Fitting a Helical Minibinder to a DUF2203 Family Protein

The surface covered by the binder was mostly helical, with aromatic and aliphatic side chains bordered by arginines and lysines, and a region of strands and loops to one side. It belonged to a DUF2203 family protein from the Nitrospinae/Tectomicrobia group. All structures and outcomes described here were computed, and no binding was measured.

Target sequence: MSKKYFTVEEANRLLPEIIPILRRLMRLHRSISTIAPREVKRLARSRAQNGGSAQGNRYLHDYRQFRSWLLRLQEMGVLLKDVEQGLIDFPHLREGREVYLCWQLGEKGITYWHEIHAGYAGRQPL

Starting binder, 87 residues: DLFDALERIFDKYESKSSGRPSLAIRYFRPIVLSTAAEPSEEAKEVASDLIRLFLNQYGDDVNSPGFTKEDLKEFAKELLDAVEEYQ

Computed backbone of the complex, before any changes:
């Protein structure tokens, strides 16, 4: 089973398709994270005590949409690294070594790479 | 309950990690805990599914001086065991 490796050109060609997916992931994560989980629990308990139904858990719906879009990125071979900052990586071979091409939402194109464990802070120009 | 069990596990492993593993754990924490806040069979399935997605996404990235691939396996096992216990 082989892993997908991108050239800079291949990664740039995918960005128009990736951007709307990434924006949906960011919105869904923000929606899920608007209320702290312990407050979500407190509110759910209050609804149940008032005879309210727990049917249609909003977080289950949002999670299923989030999962669907995340799997879409994974099928393209793209790695979501920071959903709050809109950061993604593309597997890339640089002089026979695996590295990541690094792109953050708002950047015009792929212009950085980093070692697998270095992350955004270790970005280097192509 | 399941929420409290999962929260304790996230707290334990979030405190062990730093840098990238900490960000990854913090990224999935609100999703897992908020979906577990209302008990249901679907919420348990979501927790299990998300834990497996987390392993697939970050399994290669997590091996660092403060948080190894073995730590990730233990984290995932504890989370999945908690979900199973509350079925």
């Amino acid at each position: 089973m082989s892993k997908k490796y991108f050239t800079v050109e291949e990664a740039n060609r995918l960005l128009p398709e990736i951007i709307p997916i990434l924006r949906r992931l960011m919105r869904l994560h923000r929606s899920i994270s608007t209320i702290a989980p312990r407050e979500v629990k407190r509110l759910a308990r209050s609804r149940a005590q008032n005879g309210g139904s727990a049917q249609g858990n909003r977080y289950l719906h949002d999670y299923r949409q989030f999962r669907s879009w995340l799997l879409r990125l994974q099928e393209m071979g793209v790695l979501l690294k920071d959903v709050e900052q809109g950061l993604i990586d593309f597997p890339h071979l640089r002089e026979g070594r695996e590295v990541y091409l690094c792109w953050q939402l708002g950047e015009k194109g792929i212009t950085y790479w980093h070692e697998i464990h270095a992350g955004y802070a270790g970005r280097q120009p192509l | 309950d399941l929420f409290d069990a999962l929260e304790r596990i996230f707290d334990k492993y979030e405190s062990k990690s730093s840098g990238r593993p900490s960000l990854a754990i913090r990224y999935f924490r609100p999703i897992v805990l908020s979906t577990a806040a209302e008990p249901s069979e679907e919420a348990k399935e979501v927790a299990s599914d998300l834990i497996r997605l987390f392993l697939n996404q970050y399994g290669d990235d997590v091996n660092s001086p403060g948080f190894t691939k073995e730590d990730l396996k233990e984290f995932a096992k504890e989370l999945l065991d908690a979900v199973e216990e509350y079925q």

The binder's second and third helices lay against the target's helical face, while its first helix offered acidic side chains to the target's R38 and K41. Each round tested one mutation on the template, meaning the best design so far.

The first round changed V to F at position 46, which probably impaired binding severely. The valine, in the binder's third helix, had rested against the target's L60 and Y63. With phenylalanine, the binder could not be placed reliably, suggesting that the site lacked room for a rigid ring.

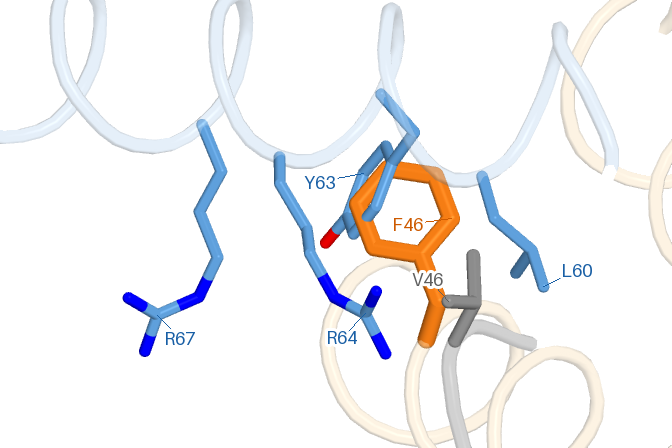
V to F at position 46, overlaid on the earlier pose near target L60, Y63, R64 and R67, with the old side chain gray, the new one orange and target residues blue. Here and below, any dashes link polar atoms that lie close in one sampled model; the text follows the consensus of the predictions, so the two can differ.

The variant with E to Y at position 38 was scored against the template, and its predicted binding was worse. This loop glutamate had touched the target's A44 and formed a salt bridge with R47. Tyrosine removed the charge and added bulk, either of which could explain why no dependable binding arrangement emerged.

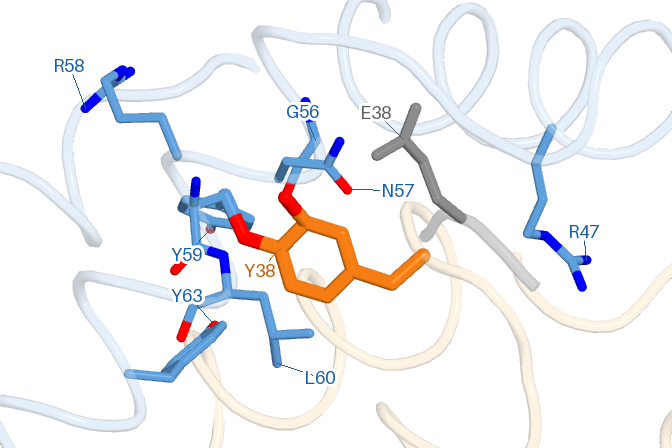
E to Y at position 38, with target R47, N57, Y59, L60 and Y63.

The binder with L to Y at position 50 was predicted to underperform the template by a wide margin. The leucine, one helical turn beyond position 46, had leaned on the target's Y63. The variant's placement was uncertain, perhaps because a longer, hydroxyl-tipped ring could not fit between the helices.

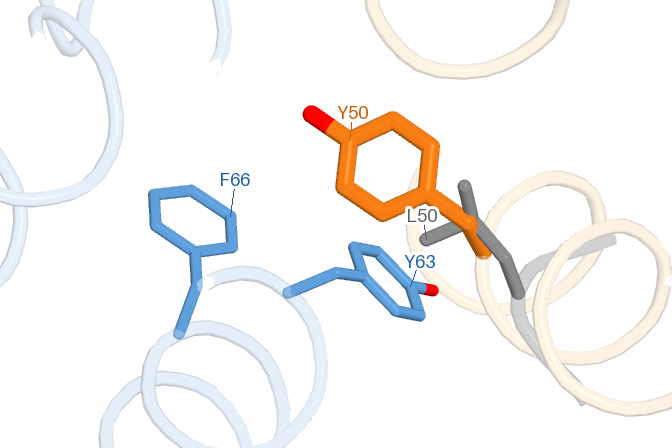
L to Y at position 50, with target Y63 and F66.

When E to L at position 7 was compared with the template, the template held a large advantage in computed binding. The glutamate, in the first helix, had paired with the target's R38. Leucine cannot form a salt bridge, and the variant found no convincing position on the target. Charge pairing at this edge therefore seemed to matter.

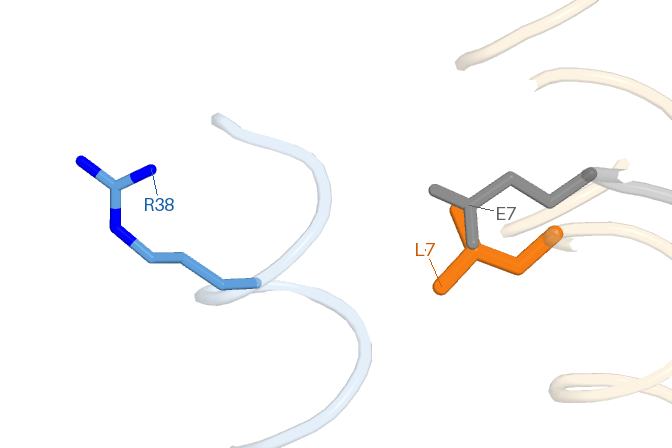
E to L at position 7, with target R38.

Changing L to K at position 50 gave a large loss in predicted affinity. The model again failed to settle the binder on the target. Lysine would have brought a charge to leucine's place against the target's Y63, on an already basic face. Together with the tyrosine result, this suggested a need for a nonpolar side chain of moderate size.

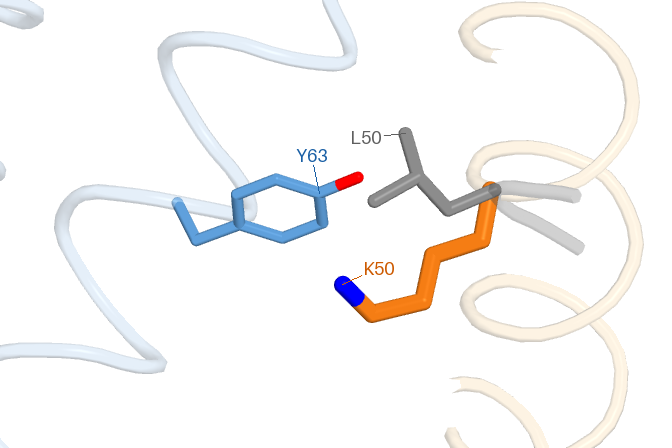
L to K at position 50, with target Y63.

The mutation R to K at position 20 probably weakened binding. From the second helix, arginine had lain against the target's H117 and hydrogen-bonded to the backbone of I116 and H117. Lysine made no lasting contact, and the binder's I31 also lost its packing on target I32 and Y63. Since the charge was preserved, arginine's reach and broader hydrogen-bonding group were the likely difference.

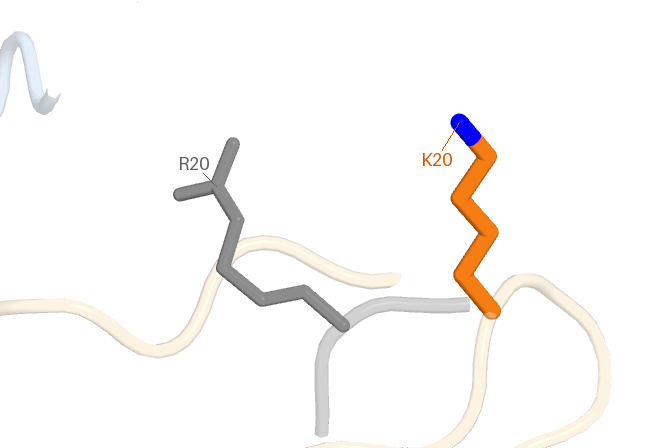
R to K at position 20, with the old binder overlaid on the new pose and no target residue near enough to draw.

The variant with D to Q at position 60 was scored next, and its modelled binding was better. The aspartate, in the third helix, had only grazed the target's K3 and H117, and glutamine likewise only brushed K3, Y100 and I116. Elsewhere, the binder's S34 moved from target Y59 to Y63 and its E42 packed against R64, while its L50 lost contact with Y63. The faint contacts at position 60 did not explain the gain. This variant became the template.

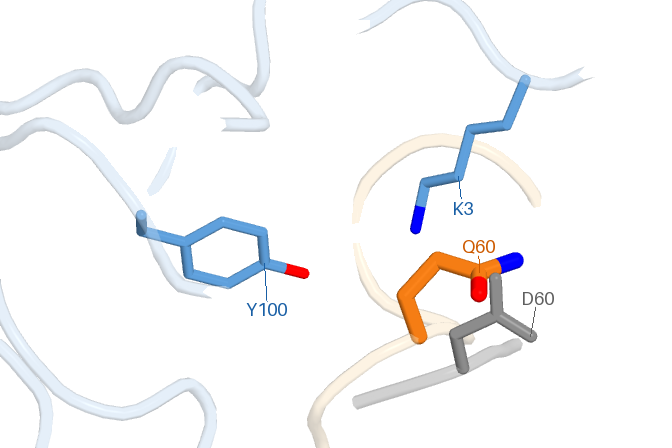
D to Q at position 60, with target K3 and Y100.

The binder with I to L at position 31 was expected to bind far less well than the template. Both side chains, projecting from the second helix, met the target's H29, I32 and F66, so the contacts left the loss unexplained. Isoleucine branches nearer the backbone than leucine, and its shape may have suited this patch more closely.

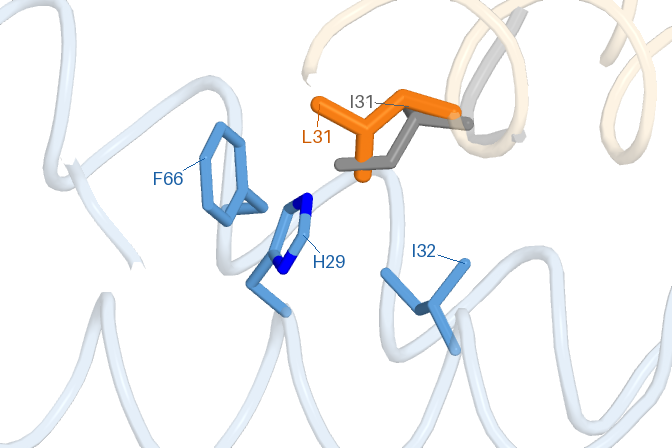
I to L at position 31, with target H29, I32 and F66.

Between Q to N at position 57 and the template, predicted binding strongly favored the template. Glutamine had reached from the third helix to pack against the target's L70 and L79 and hydrogen-bond to the backbone of L80. Asparagine kept that bond, and its backbone bonded to target K81, but the packing disappeared. Being one methylene shorter, it apparently could not serve both the polar and nonpolar partners.

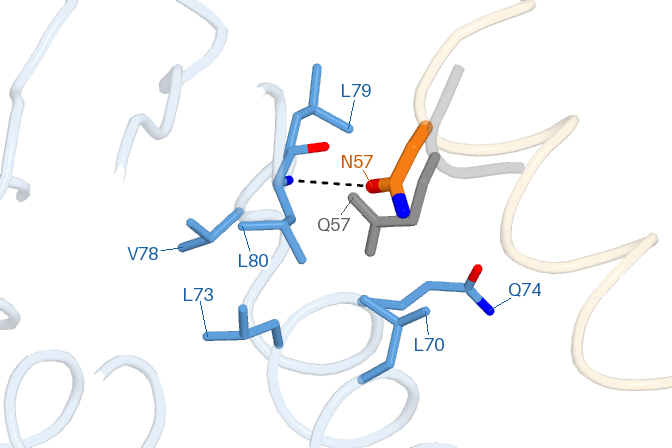
Q to N at position 57, with target L70, Q74, L79 and L80.

Substituting E to M at position 38 produced a steep drop in computed affinity. Glutamate had touched the target's A44 and N57 and paired with R47. Methionine lay against target L60 and Y63 instead, with only a backbone hydrogen bond to R47. The binder shifted, and its D1 and D4 lost their salt bridges to target K41 and R38. As with tyrosine, losing the acid may have released an anchor for the loop.

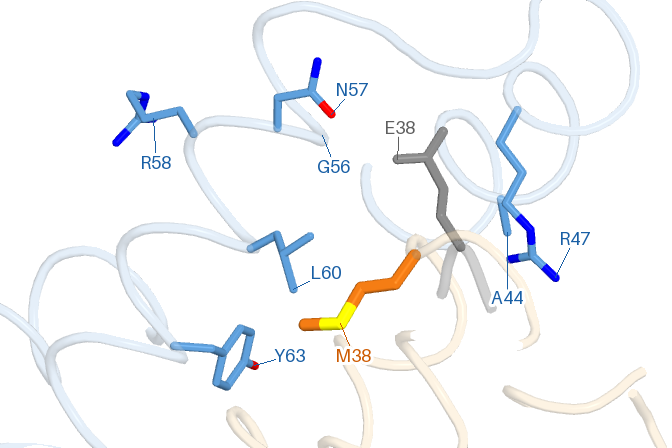
E to M at position 38, with target A44, R47, N57, L60 and Y63.

The mutation N to R at position 56 probably harmed binding greatly. The asparagine, in the third helix, had rested on and hydrogen-bonded to the target's Q74, whereas arginine merely skimmed L71 and Q74. The binder's L53 and Q57 picked up hydrogen bonds to Q74, evidently without compensating. A short, neutral amide seemed the better partner here.

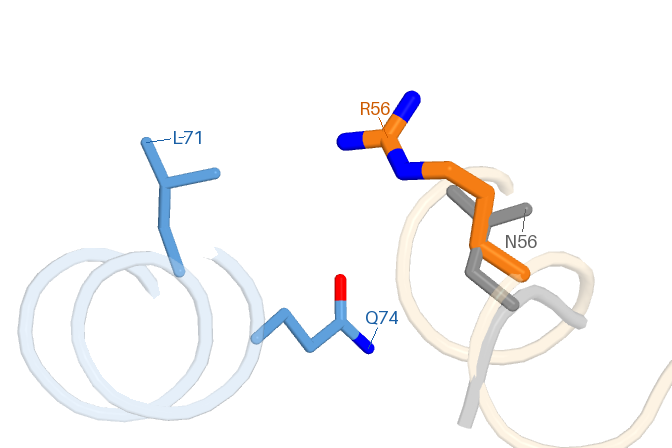
N to R at position 56, with target L71 and Q74.

The variant with A to Y at position 43 was assessed against the template, and its predicted binding was much worse. Alanine, in the third helix, had made only glancing contact with the target's L60. With tyrosine, no trustworthy complex was obtained. What looked like room to grow may have been a close approach that required a small residue.

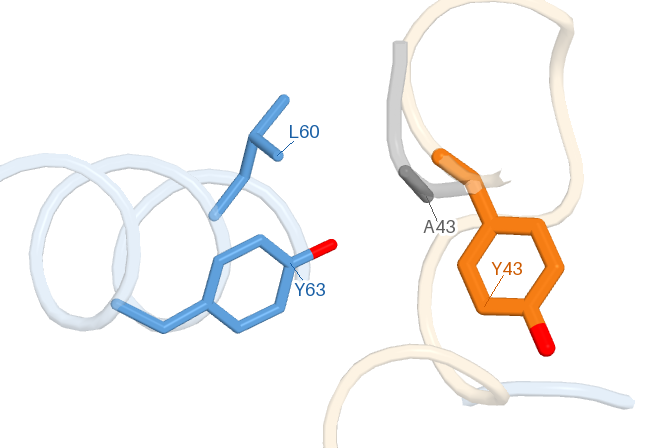
A to Y at position 43, with target L60 and Y63.

The binder with V to I at position 46 was predicted to outbind the template. Valine had by then touched only the target's Y63. Isoleucine kept that contact and also reached R64 and R67, although the binder's L53 lost its packing on target Q74. Arginine has a nonpolar stem, and one added carbon plausibly filled space against these stems without the crowding expected of phenylalanine. The mutation was carried forward alongside Q60.

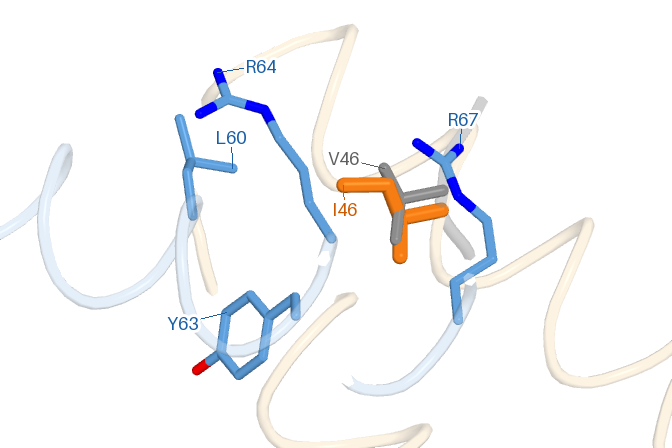
V to I at position 46, with target L60, Y63, R64 and R67.

Setting Y to Q at position 27 against the template gave the variant the advantage in modelled binding. Tyrosine, in the second helix, had packed along the target's D82, V83 and E84, hydrogen-bonding to D82 and, through its own backbone, to H29. Glutamine retained all of this and added hydrogen bonds to E84 and the backbone of V83. Its flexible amide seemed well matched to this acidic loop. The binder also shifted, bringing its F3 onto target V40 and its E7 to K41, so the benefit may not have been purely local. This variant became the template.

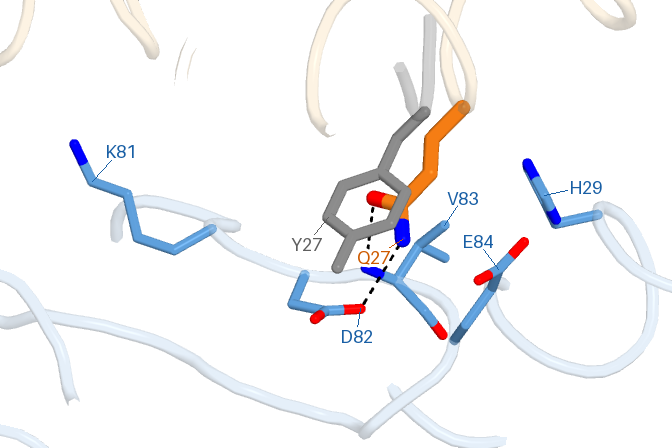
Y to Q at position 27, with target H29, D82, V83 and E84.

Replacing F to M at position 75 left predicted affinity about the same. Neither side chain, in the fourth helix, made sustained contact with the target, which probably explained the tolerance. A salt bridge appeared between binder D4 and target K41 without evident benefit, and the template was kept.

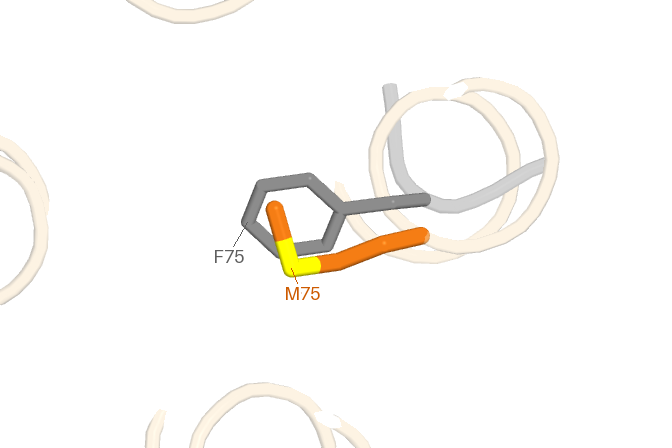
F to M at position 75, with no target residue near enough to draw.

The mutation Q to F at position 27 probably impaired binding. Phenylalanine kept the backbone bond to the target's H29 and packed against F66, L80 and V83, but gave up glutamine's hydrogen bonds to the acidic loop. The binder's F3 and E7 also lost their new contacts. Hydrophobic packing apparently could not replace the polar interactions, and glutamine was retained.

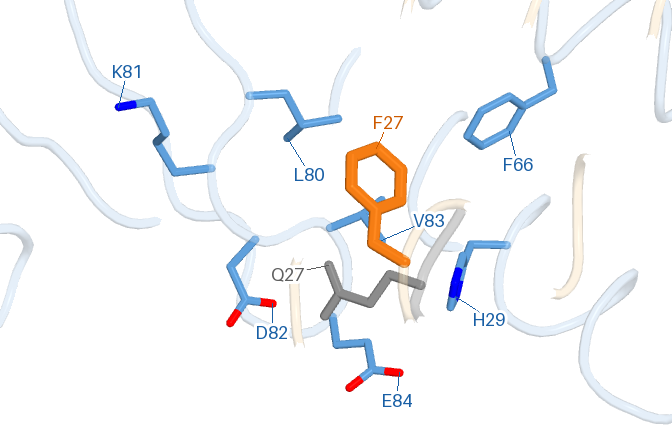
Q to F at position 27, with target H29, F66, L80, D82, V83 and E84.

The best design overall combined D to Q at position 60, V to I at position 46 and Y to Q at position 27. It was predicted to bind far better than the starting design, with a confidently modelled interface.

Final binder: DLFDALERIFDKYESKSSGRPSLAIRQFRPIVLSTAAEPSEEAKEIASDLIRLFLNQYGQDVNSPGFTKEDLKEFAKELLDAVEEYQ

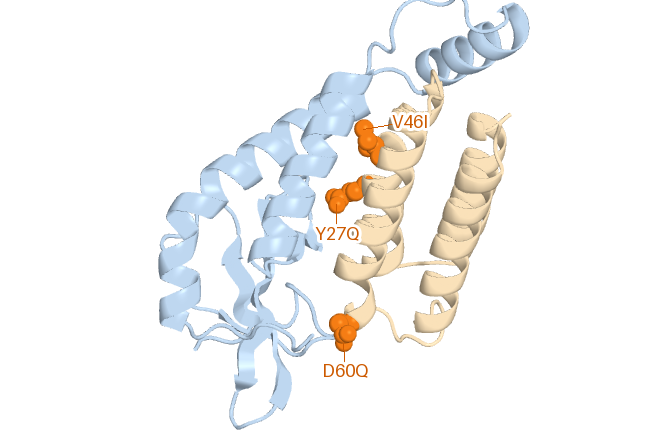
The final complex, with the target pale blue, the binder pale orange and the side chains that differ from the start as orange spheres.

At the center of this target, the predictions favored closely fitted aliphatic side chains on the binder: isoleucine at 31 against target H29, I32 and F66, isoleucine at 46 against Y63, R64 and R67, and leucine at 50, which ended against F66 and R67. Alanine was preferred at 43. Aromatic rings at 43, 46 or 50, lysine at 50 and even leucine at 31 were strongly disfavored.

Around that center, the predictions favored neutral amides of the right length: glutamine at 27 for the target's loop from D82 to E84, asparagine at 56 for Q74, and glutamine at 57 for L70, L79 and the L80 backbone. Glutamine also surpassed aspartate at 60, for unclear reasons. At the edges, they favored keeping glutamate at 7 and 38 and arginine at 20, although these were tested before their contacts changed. In the final model, binder E7 paired with target K41, E38 bonded to the N57 backbone, and R20 lay against G119, near the like-charged K81. Trading those glutamates, or the glutamine at 27, for hydrophobic side chains was consistently predicted to cost affinity.